The target is a bacterial helix-turn-helix transcriptional regulator, or possibly one domain of it. The binding site spans a helical surface and neighbouring loops, where exposed aromatic side chains lie among charged ones.

Target sequence: MIRLVLNQYLDKKGITRYELSKRTGIRFQIVDNYYKNKVVRYDSDLLNRMCEALNCDITDLIEYQKDETP

Starting minibinder, 82 residues: SAERRLLERAARAARARVRPGLPESLLRRIARFHVDDTLADARGKGLRPEEISEETVEAMVRNIVVDVEDADRRARGESANQ

Predicted starting complex, target first:
């Protein structure tokens, strides 16, 4: 399963959603939706801006975790 | 204006919930940010400022308090290092 781990990353670094919103210019409510995993379709442009603002790689914000075998 | 009244209301509500010595300029700056964000979101939904629900305003105030307290802690840590 593909999932965002932005919440884990921001918490670990001590960076608030407010700070990320300011750095990226992305509205707070949109950042909050990514943080809370309420997003079904990811916007690659927003993810790119987040990585640039955080000086991190996409693998810090999103992960693929194989589901258990049926 | 309705926008100014919302900002004043939000700032007053947040001030009541944070430490008394917290700088007013810090509180107003962060409150302004969240109010502007809430107004932009409401506008996208076709709502006027006065149509924003009390539940939404309360959630906004909670976010202001969290962010102001976090920023204040960082600023006080820097002051303690002088």
């Amino acid at each position: 399963m593909i999932r965002l781990v932005l919440n884990q990353y921001l918490d670990k670094k001590g960076i608030t959603r407010y700070e990320l919103s300011k750095r990226t210019g992305i509205r707070f409510q949109i950042v909050d939706n990514y943080y809370k995993n309420k997003v079904v379709r990811y916007d690659s442009d927003l993810l790119n801006r987040m990585c640039e603002a955080l000086n991190c790689d996409i693998t810090d914000l999103i992960e693929y975790q194989k589901d258990e075998t049926p | 204006s309705a926008e100014r009244r919302l900002l004043e209301r939000a700032a007053r509500a947040a001030r009541a919930r944070v430490r008394p010595g917290l700088p007013e300029s810090l509180l107003r700056r962060i409150a302004r940010f969240h109010v502007d964000d809430t107004l932009a979101d409401a506008r996208g939904k076709g709502l006027r400022p006065e149509e924003i629900s009390e539940e939404t305003v309360e959630a906004m105030v909670r976010n202001i308090v969290v962010d102001v307290e976090d920023a204040d802690r960082r600023a006080r840590g820097e002051s303690a290092n002088q």

The binder's second and third helices form the interface. Its Ile30, Phe33 and Asp67 meet target Tyr18, while its Phe33, His34, Asp37 and Asn63 surround target Phe28. All structures and binding effects here come from computation, not measurement. Each trial mutates the template, the best binder so far, and only a variant that ranks higher replaces it.

## Trial 1

Aspartates 41 and 67 to glutamine, with aspartate 70 to glutamate, give a predicted loss. On the third helix, Asp67 and Asp70 originally touch target Tyr18 and Thr16, respectively. The variant has no reliable placement, so its contacts cannot explain the loss.

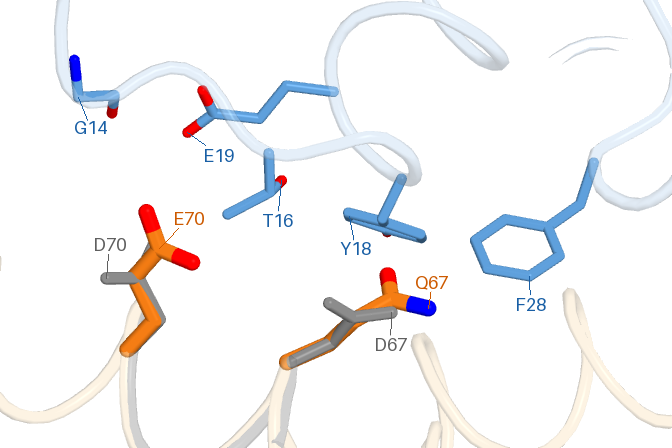
Aspartate 67 to glutamine and aspartate 70 to glutamate on the template's pose, with old side chains gray, new ones orange, and target residues, including Thr16 and Tyr18, blue. Only one of the repeated predictions is pictured each time, with dashes for its possible hydrogen bonds; the description keeps to bonds found in a majority of the models.

## Trial 2

Mutating aspartate 37 to glutamate and arginine 74 to valine ranks lower. In the template, Asp37 hydrogen-bonds to the backbone of target Phe28, and Arg74 pairs with target Glu19. Removing that salt bridge may be costly, though the new arrangement is uncertain.

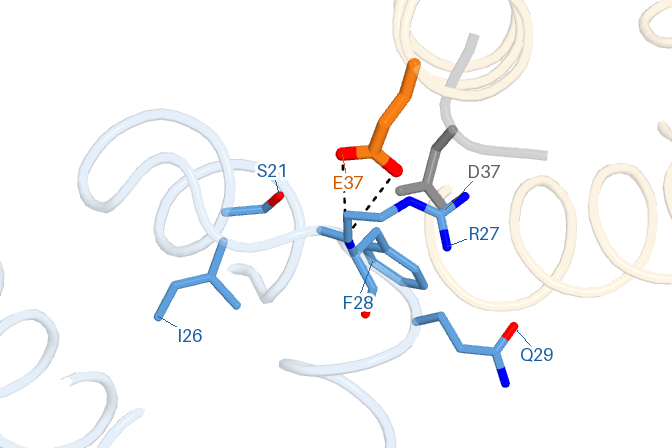
Aspartate 37 to glutamate, beside target Arg27 and Phe28.

## Trial 3

Asparagine 63 to serine and arginine 74 to tyrosine, both on the third helix, bring a predicted loss. No dependable complex emerges, but serine may fall short of target Phe28, and tyrosine lacks the charge to pair with target Glu19.

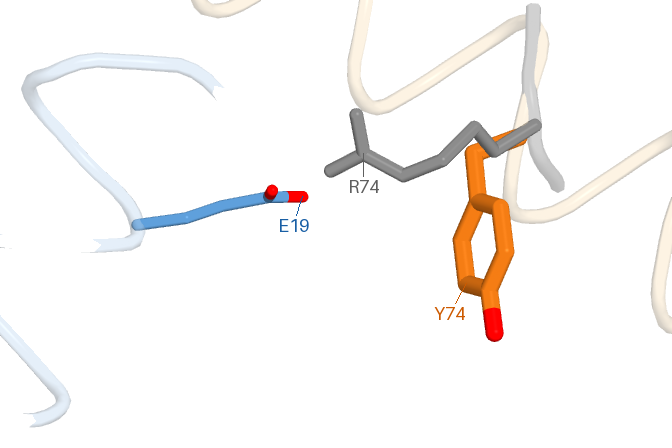
Arginine 74 to tyrosine, overlaid on the template near target Glu19.

## Trial 4

With phenylalanine 33 to tryptophan, lysine 45 to methionine and aspartate 70 to arginine, the design ranks lower. Its position is unresolved. Lys45 has no lasting contact to lose, whereas a larger ring at 33 could crowd target Tyr18 and Phe28.

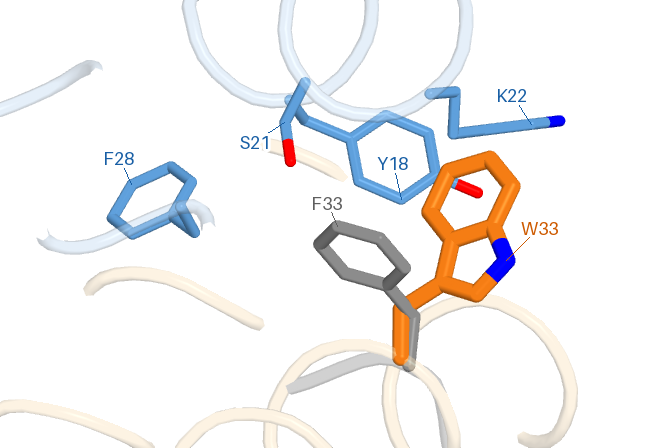
Phenylalanine 33 to tryptophan, overlaid near target Tyr18 and Phe28.

## Trial 5

Phenylalanine 33 to methionine plus aspartate 41 to glycine is a predicted loss, with no clear docking. Methionine gives up ring packing against the target's aromatics. Asp41 only grazes the target, but flexible glycine may destabilize the second helix.

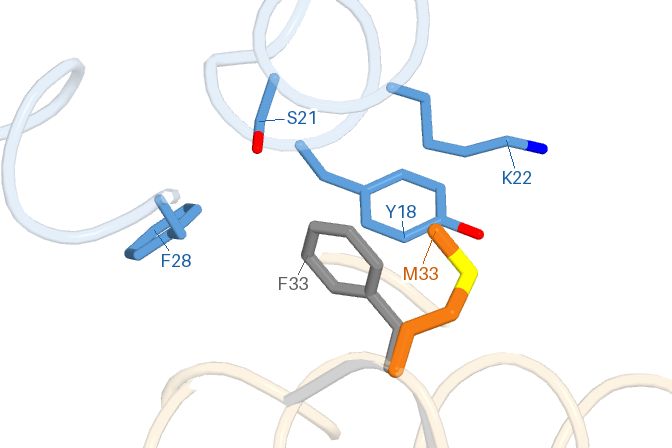
Phenylalanine 33 to methionine, superimposed beside target Tyr18 and Phe28.

## Trial 6

Histidine 34 to phenylalanine, aspartate 37 to glutamate and aspartate 67 to glutamine produce a predicted gain, and all three enter the template. Phe34 keeps histidine's contact with target Phe28 using a more hydrophobic ring. The longer Glu37 retains the backbone hydrogen bond and also lies against target Arg27. Gln67 still touches target Tyr18, but now hydrogen-bonds to its backbone and reaches target Phe28; a neutral amide plausibly suits these aromatic surroundings better than a charge.

Elsewhere, Phe33 trades target Phe28 for Ser21, and Arg74 gains a salt bridge to target Asp11 and contact with target Gly14. Glu37 and Gln67 each appear in earlier losses, so context may matter, and no single mutation can take the credit.

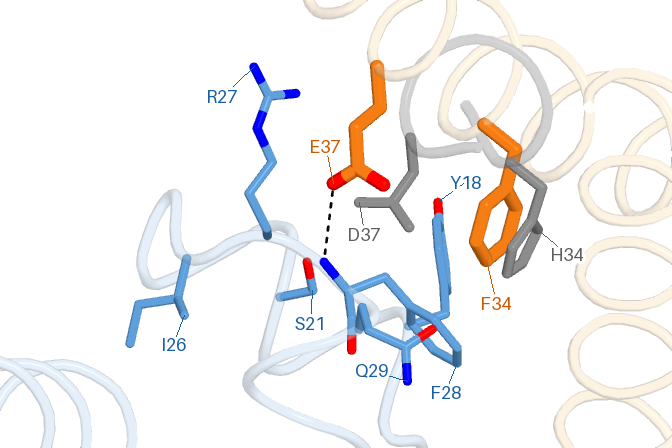
Aspartate 37 to glutamate and histidine 34 to phenylalanine, with target Tyr18, Arg27 and Phe28.

## Trial 7

Isoleucine 30 to valine, glutamate 37 to lysine, glutamine 67 to asparagine and aspartate 70 to glutamate together rank far lower. The geometry is uncertain, but Lys37 could repel target Arg27, while shorter side chains at 30 and 67 may lose target Tyr18.

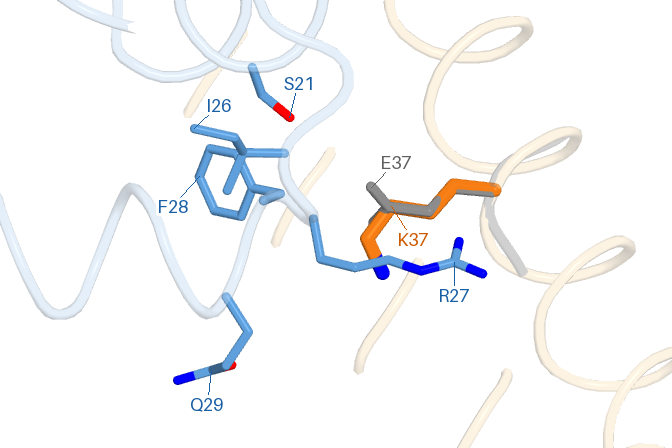
Glutamate 37 to lysine, overlaid near target Arg27 and Phe28.

## Trial 8

Changing both isoleucine 30 and aspartate 41 to tryptophan causes a large predicted loss. In the template's second helix, Ile30 rests on target Tyr18 and Asp41 now forms a salt bridge with target Arg27. Added bulk and lost charge may be why no convincing complex appears.

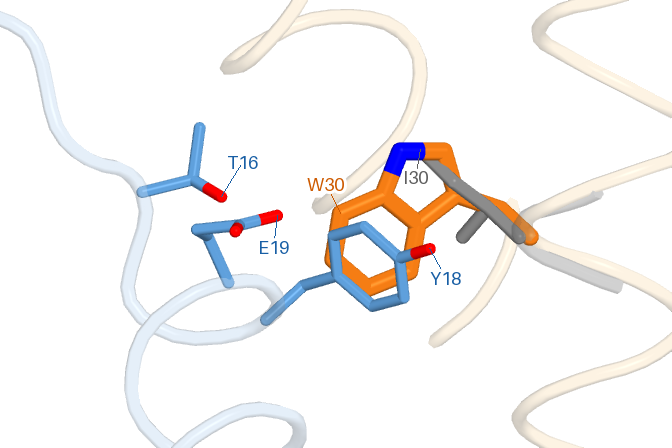
Isoleucine 30 to tryptophan, superimposed beside target Thr16, Tyr18 and Glu19.

## Trial 9

The variant carrying alanine 40 to tryptophan and asparagine 63 to phenylalanine ranks far lower and cannot be placed reliably. Ala40 has no consistent partner, while Asn63 already touches target Phe28, perhaps leaving little room for a ring.

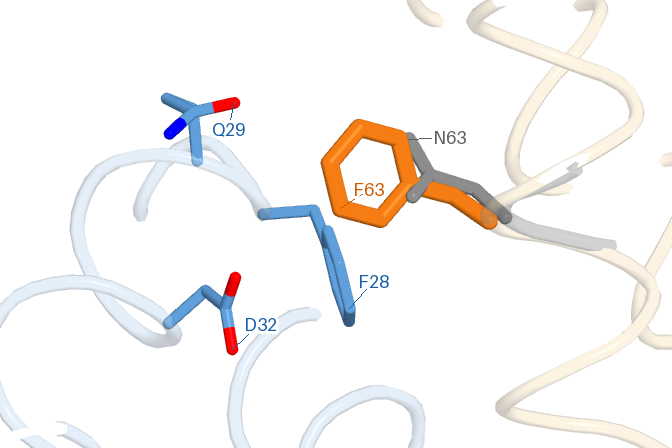
Asparagine 63 to phenylalanine, overlaid near target Phe28, Gln29 and Asp32.

## Trial 10

Arginine 29 to methionine with alanine 40 to valine yields a large predicted loss and an ill-defined complex. Contacts do not explain this: Arg29 only brushes target Tyr18, and Ala40 makes no regular contact. Branched valine may suit the second helix less well than alanine.

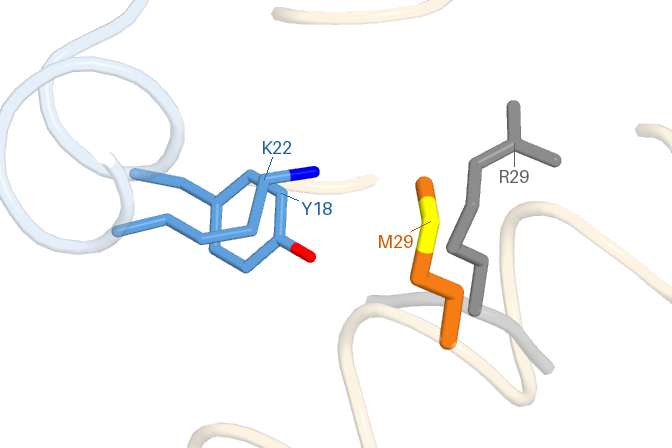
Arginine 29 to methionine, beside target Tyr18 and Lys22.

## Trial 11

Phenylalanine 33 to serine and arginine 74 to histidine rank far lower. Although the new contacts are unknown, serine probably cannot cover target Tyr18, Ser21 and Lys22 as Phe33 does, and the mostly neutral histidine would be a poor partner for target Asp11.

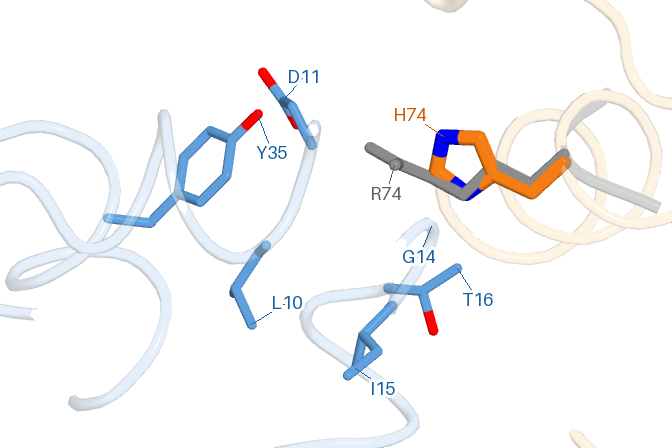
Arginine 74 to histidine, overlaid near target Asp11, Gly14 and Ile15.

## Trial 12

Mutating glutamate 37 to aspartate and alanine 40 to phenylalanine leads to a large predicted loss, without a trustworthy pose. The shorter acid may give up packing against target Arg27, while a bulky ring one helical turn away could obstruct the approach.

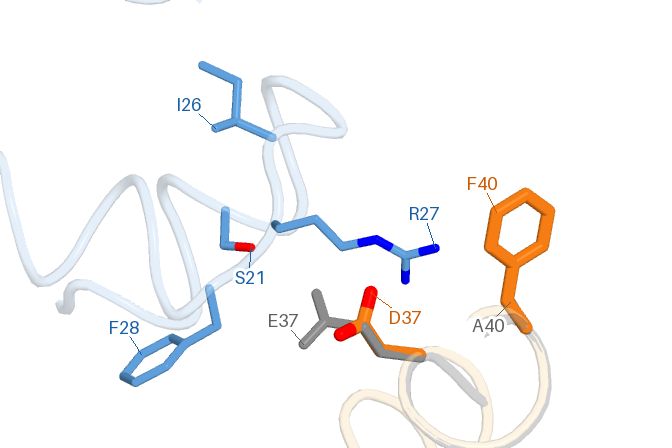
Glutamate 37 to aspartate and alanine 40 to phenylalanine, superimposed beside target Arg27 and Phe28.

## Trial 13

Combining phenylalanine 33 to valine, phenylalanine 34 to leucine, glutamate 37 to isoleucine and arginine 74 to methionine ranks far lower. The variant, whose placement is unclear, lacks both interface rings, the acid that bonds to target Phe28's backbone, and the charge facing target Asp11. Hydrophobicity alone seems insufficient.

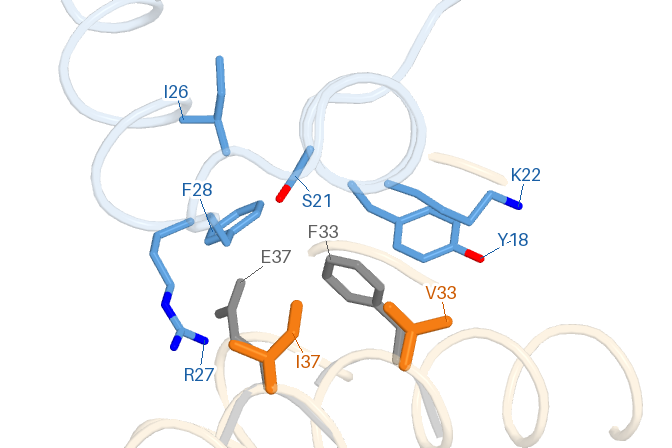
Glutamate 37 to isoleucine and phenylalanine 33 to valine, overlaid near target Tyr18, Arg27 and Phe28.

## Trial 14

Isoleucine 30 to leucine and glutamate 37 to phenylalanine give a large predicted loss, leaving the docking unresolved. Phenylalanine cannot reproduce glutamate's hydrogen bond to the target backbone, and leucine's different branching may fit target Tyr18 less well.

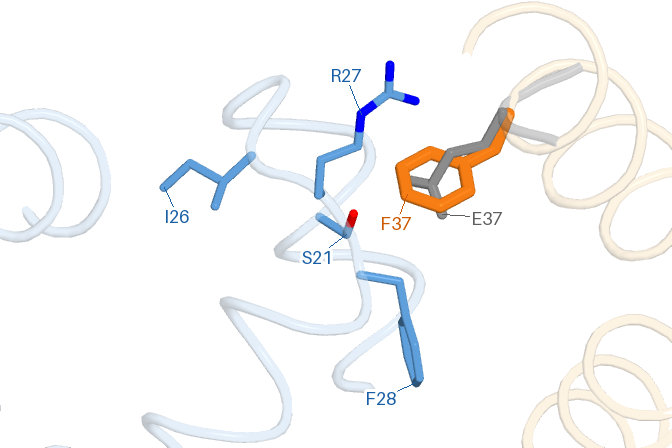
Glutamate 37 to phenylalanine, superimposed beside target Arg27 and Phe28.

## Trial 15

With arginine 29 to leucine, phenylalanine 33 to tyrosine, glutamate 37 to aspartate and aspartate 70 to glutamate, the design ranks far lower. No firm structure identifies the cause. Candidates include the shortened acid at 37 and an added hydroxyl near target Tyr18, Ser21 and Lys22.

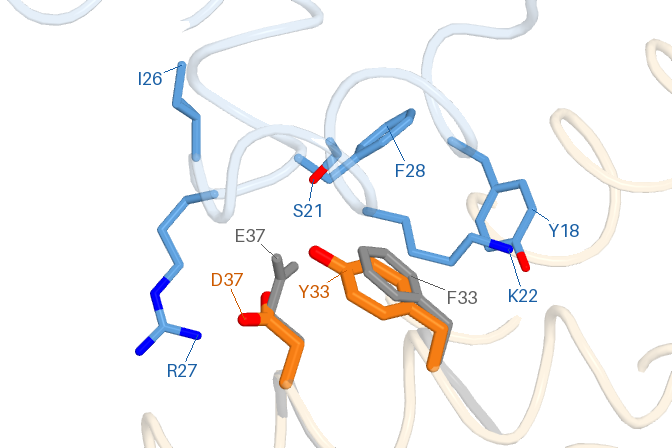
Phenylalanine 33 to tyrosine and glutamate 37 to aspartate, overlaid near target Tyr18, Ser21 and Phe28.

## Trial 16

Glutamate 37 to phenylalanine, with glutamine 67 and arginine 74 both to glutamate, brings a large predicted loss. The complex is poorly defined. Besides sacrificing the hydrogen bond from 37, the mutations may bury a charge against target Tyr18 and set an acid opposite target Asp11.

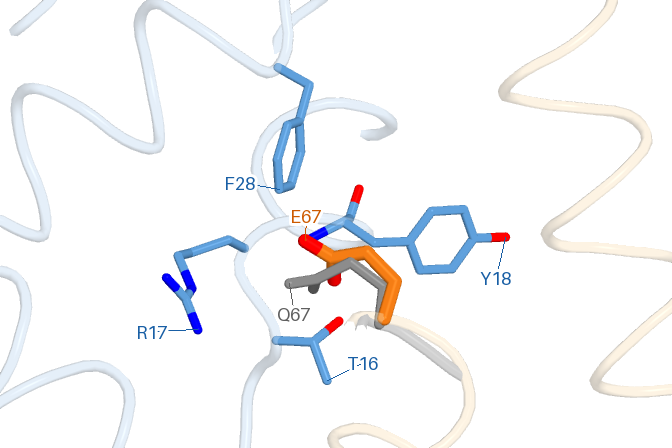
Glutamine 67 to glutamate, overlaid near target Arg17, Tyr18 and Phe28.

## Trial 17

Valine 66 to glutamate and aspartate 70 to glutamate rank higher, and both are carried forward. Val66 has no persistent contact, and Asp70 only rests against target Thr16. The new glutamates, one turn apart on the third helix, each form a salt bridge with target Arg17.

Glu70 keeps the Thr16 contact but comes near the like charge of target Asp11, a cost the salt bridges apparently outweigh. Its presence in the losses of trials 1, 7 and 15 suggests that it needs Glu66 or cannot offset harmful companions.

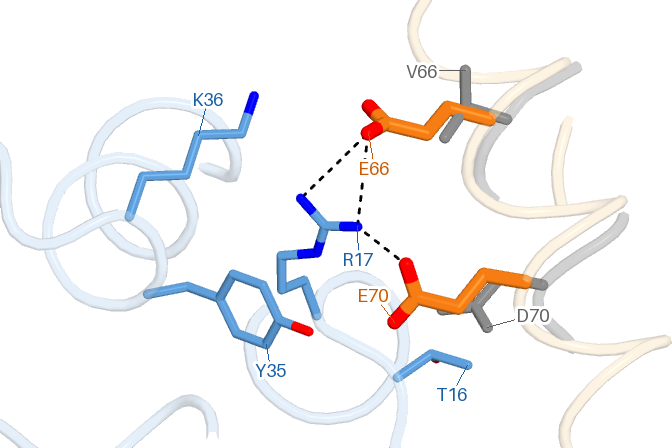
Aspartate 70 and valine 66 to glutamate, beside target Thr16 and Arg17.

## Trial 18

Leucine 22 to alanine, aspartate 41 to glutamine, glutamate 55 to arginine and arginine 74 to valine deliver a predicted gain, and all join the template. Positions 22, in a loop, and 55, on the third helix, lack stable target contacts before and after. Gln41 stays against target Arg27 but loses the salt bridge.

Arg74 by now only touches target Gly14, as Val74 does, so replacing it may cost less than in trial 2, where it holds a salt bridge. The contacts do not account for the gain itself.

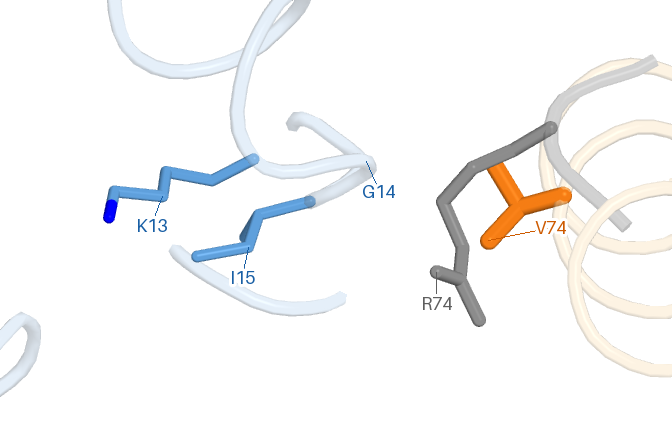
Arginine 74 to valine, beside target Lys13, Gly14 and Ile15.

## Trial 19

Alanine 22 to leucine, phenylalanine 33 to arginine and glutamate 70 to lysine rank far lower, with no credible placement. Arg33 would replace aromatic packing with a positive charge near target Lys22, and Lys70 would probably turn attraction to target Arg17 into repulsion.

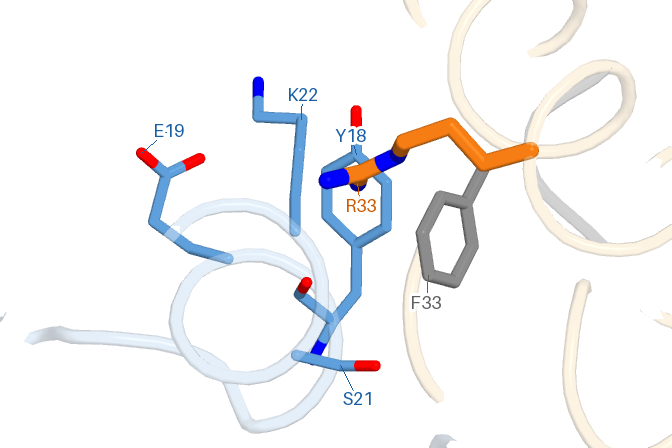
Phenylalanine 33 to arginine, superimposed beside target Tyr18, Ser21 and Lys22.

## The resulting interface

The best design is that of trial 18, which also carries the mutations of trials 6 and 17. It ranks far higher than the start, and its interface is predicted with confidence.

Final sequence: SAERRLLERAARAARARVRPGAPESLLRRIARFFVDETLAQARGKGLRPEEISERTVEAMVRNIVEQVEEADRVARGESANQ

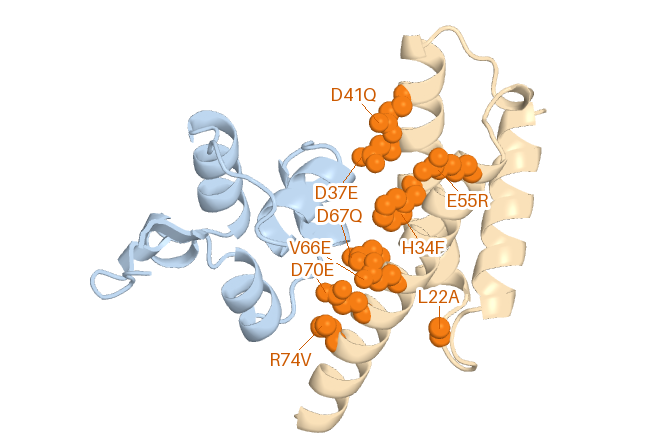
The whole final complex, with the target pale blue, the binder pale orange and side chains that differ from the start as orange spheres.

The predictions favor hydrophobic cover for the target's aromatics: binder Ile30 and Phe33 on Tyr18, and binder Phe34, supported by the compact Asn63, on Phe28. Around this core they favor long polar side chains that reach the target's backbone, with Glu37 bonding to target Phe28 and neutral Gln67 to target Arg17 and Tyr18. Glutamates at 66 and 70 complement target Arg17. At the edges, uncharged Gln41 and Val74 suffice against target Arg27 and Gly14 in this setting.

Because every trial combines mutations, these preferences remain inferences. The predictions disfavor variants that replace Ile30 or Phe33, enlarge Ala40, put a shorter, hydrophobic or positive side chain in place of Glu37, or bring positive charge to binder position 70.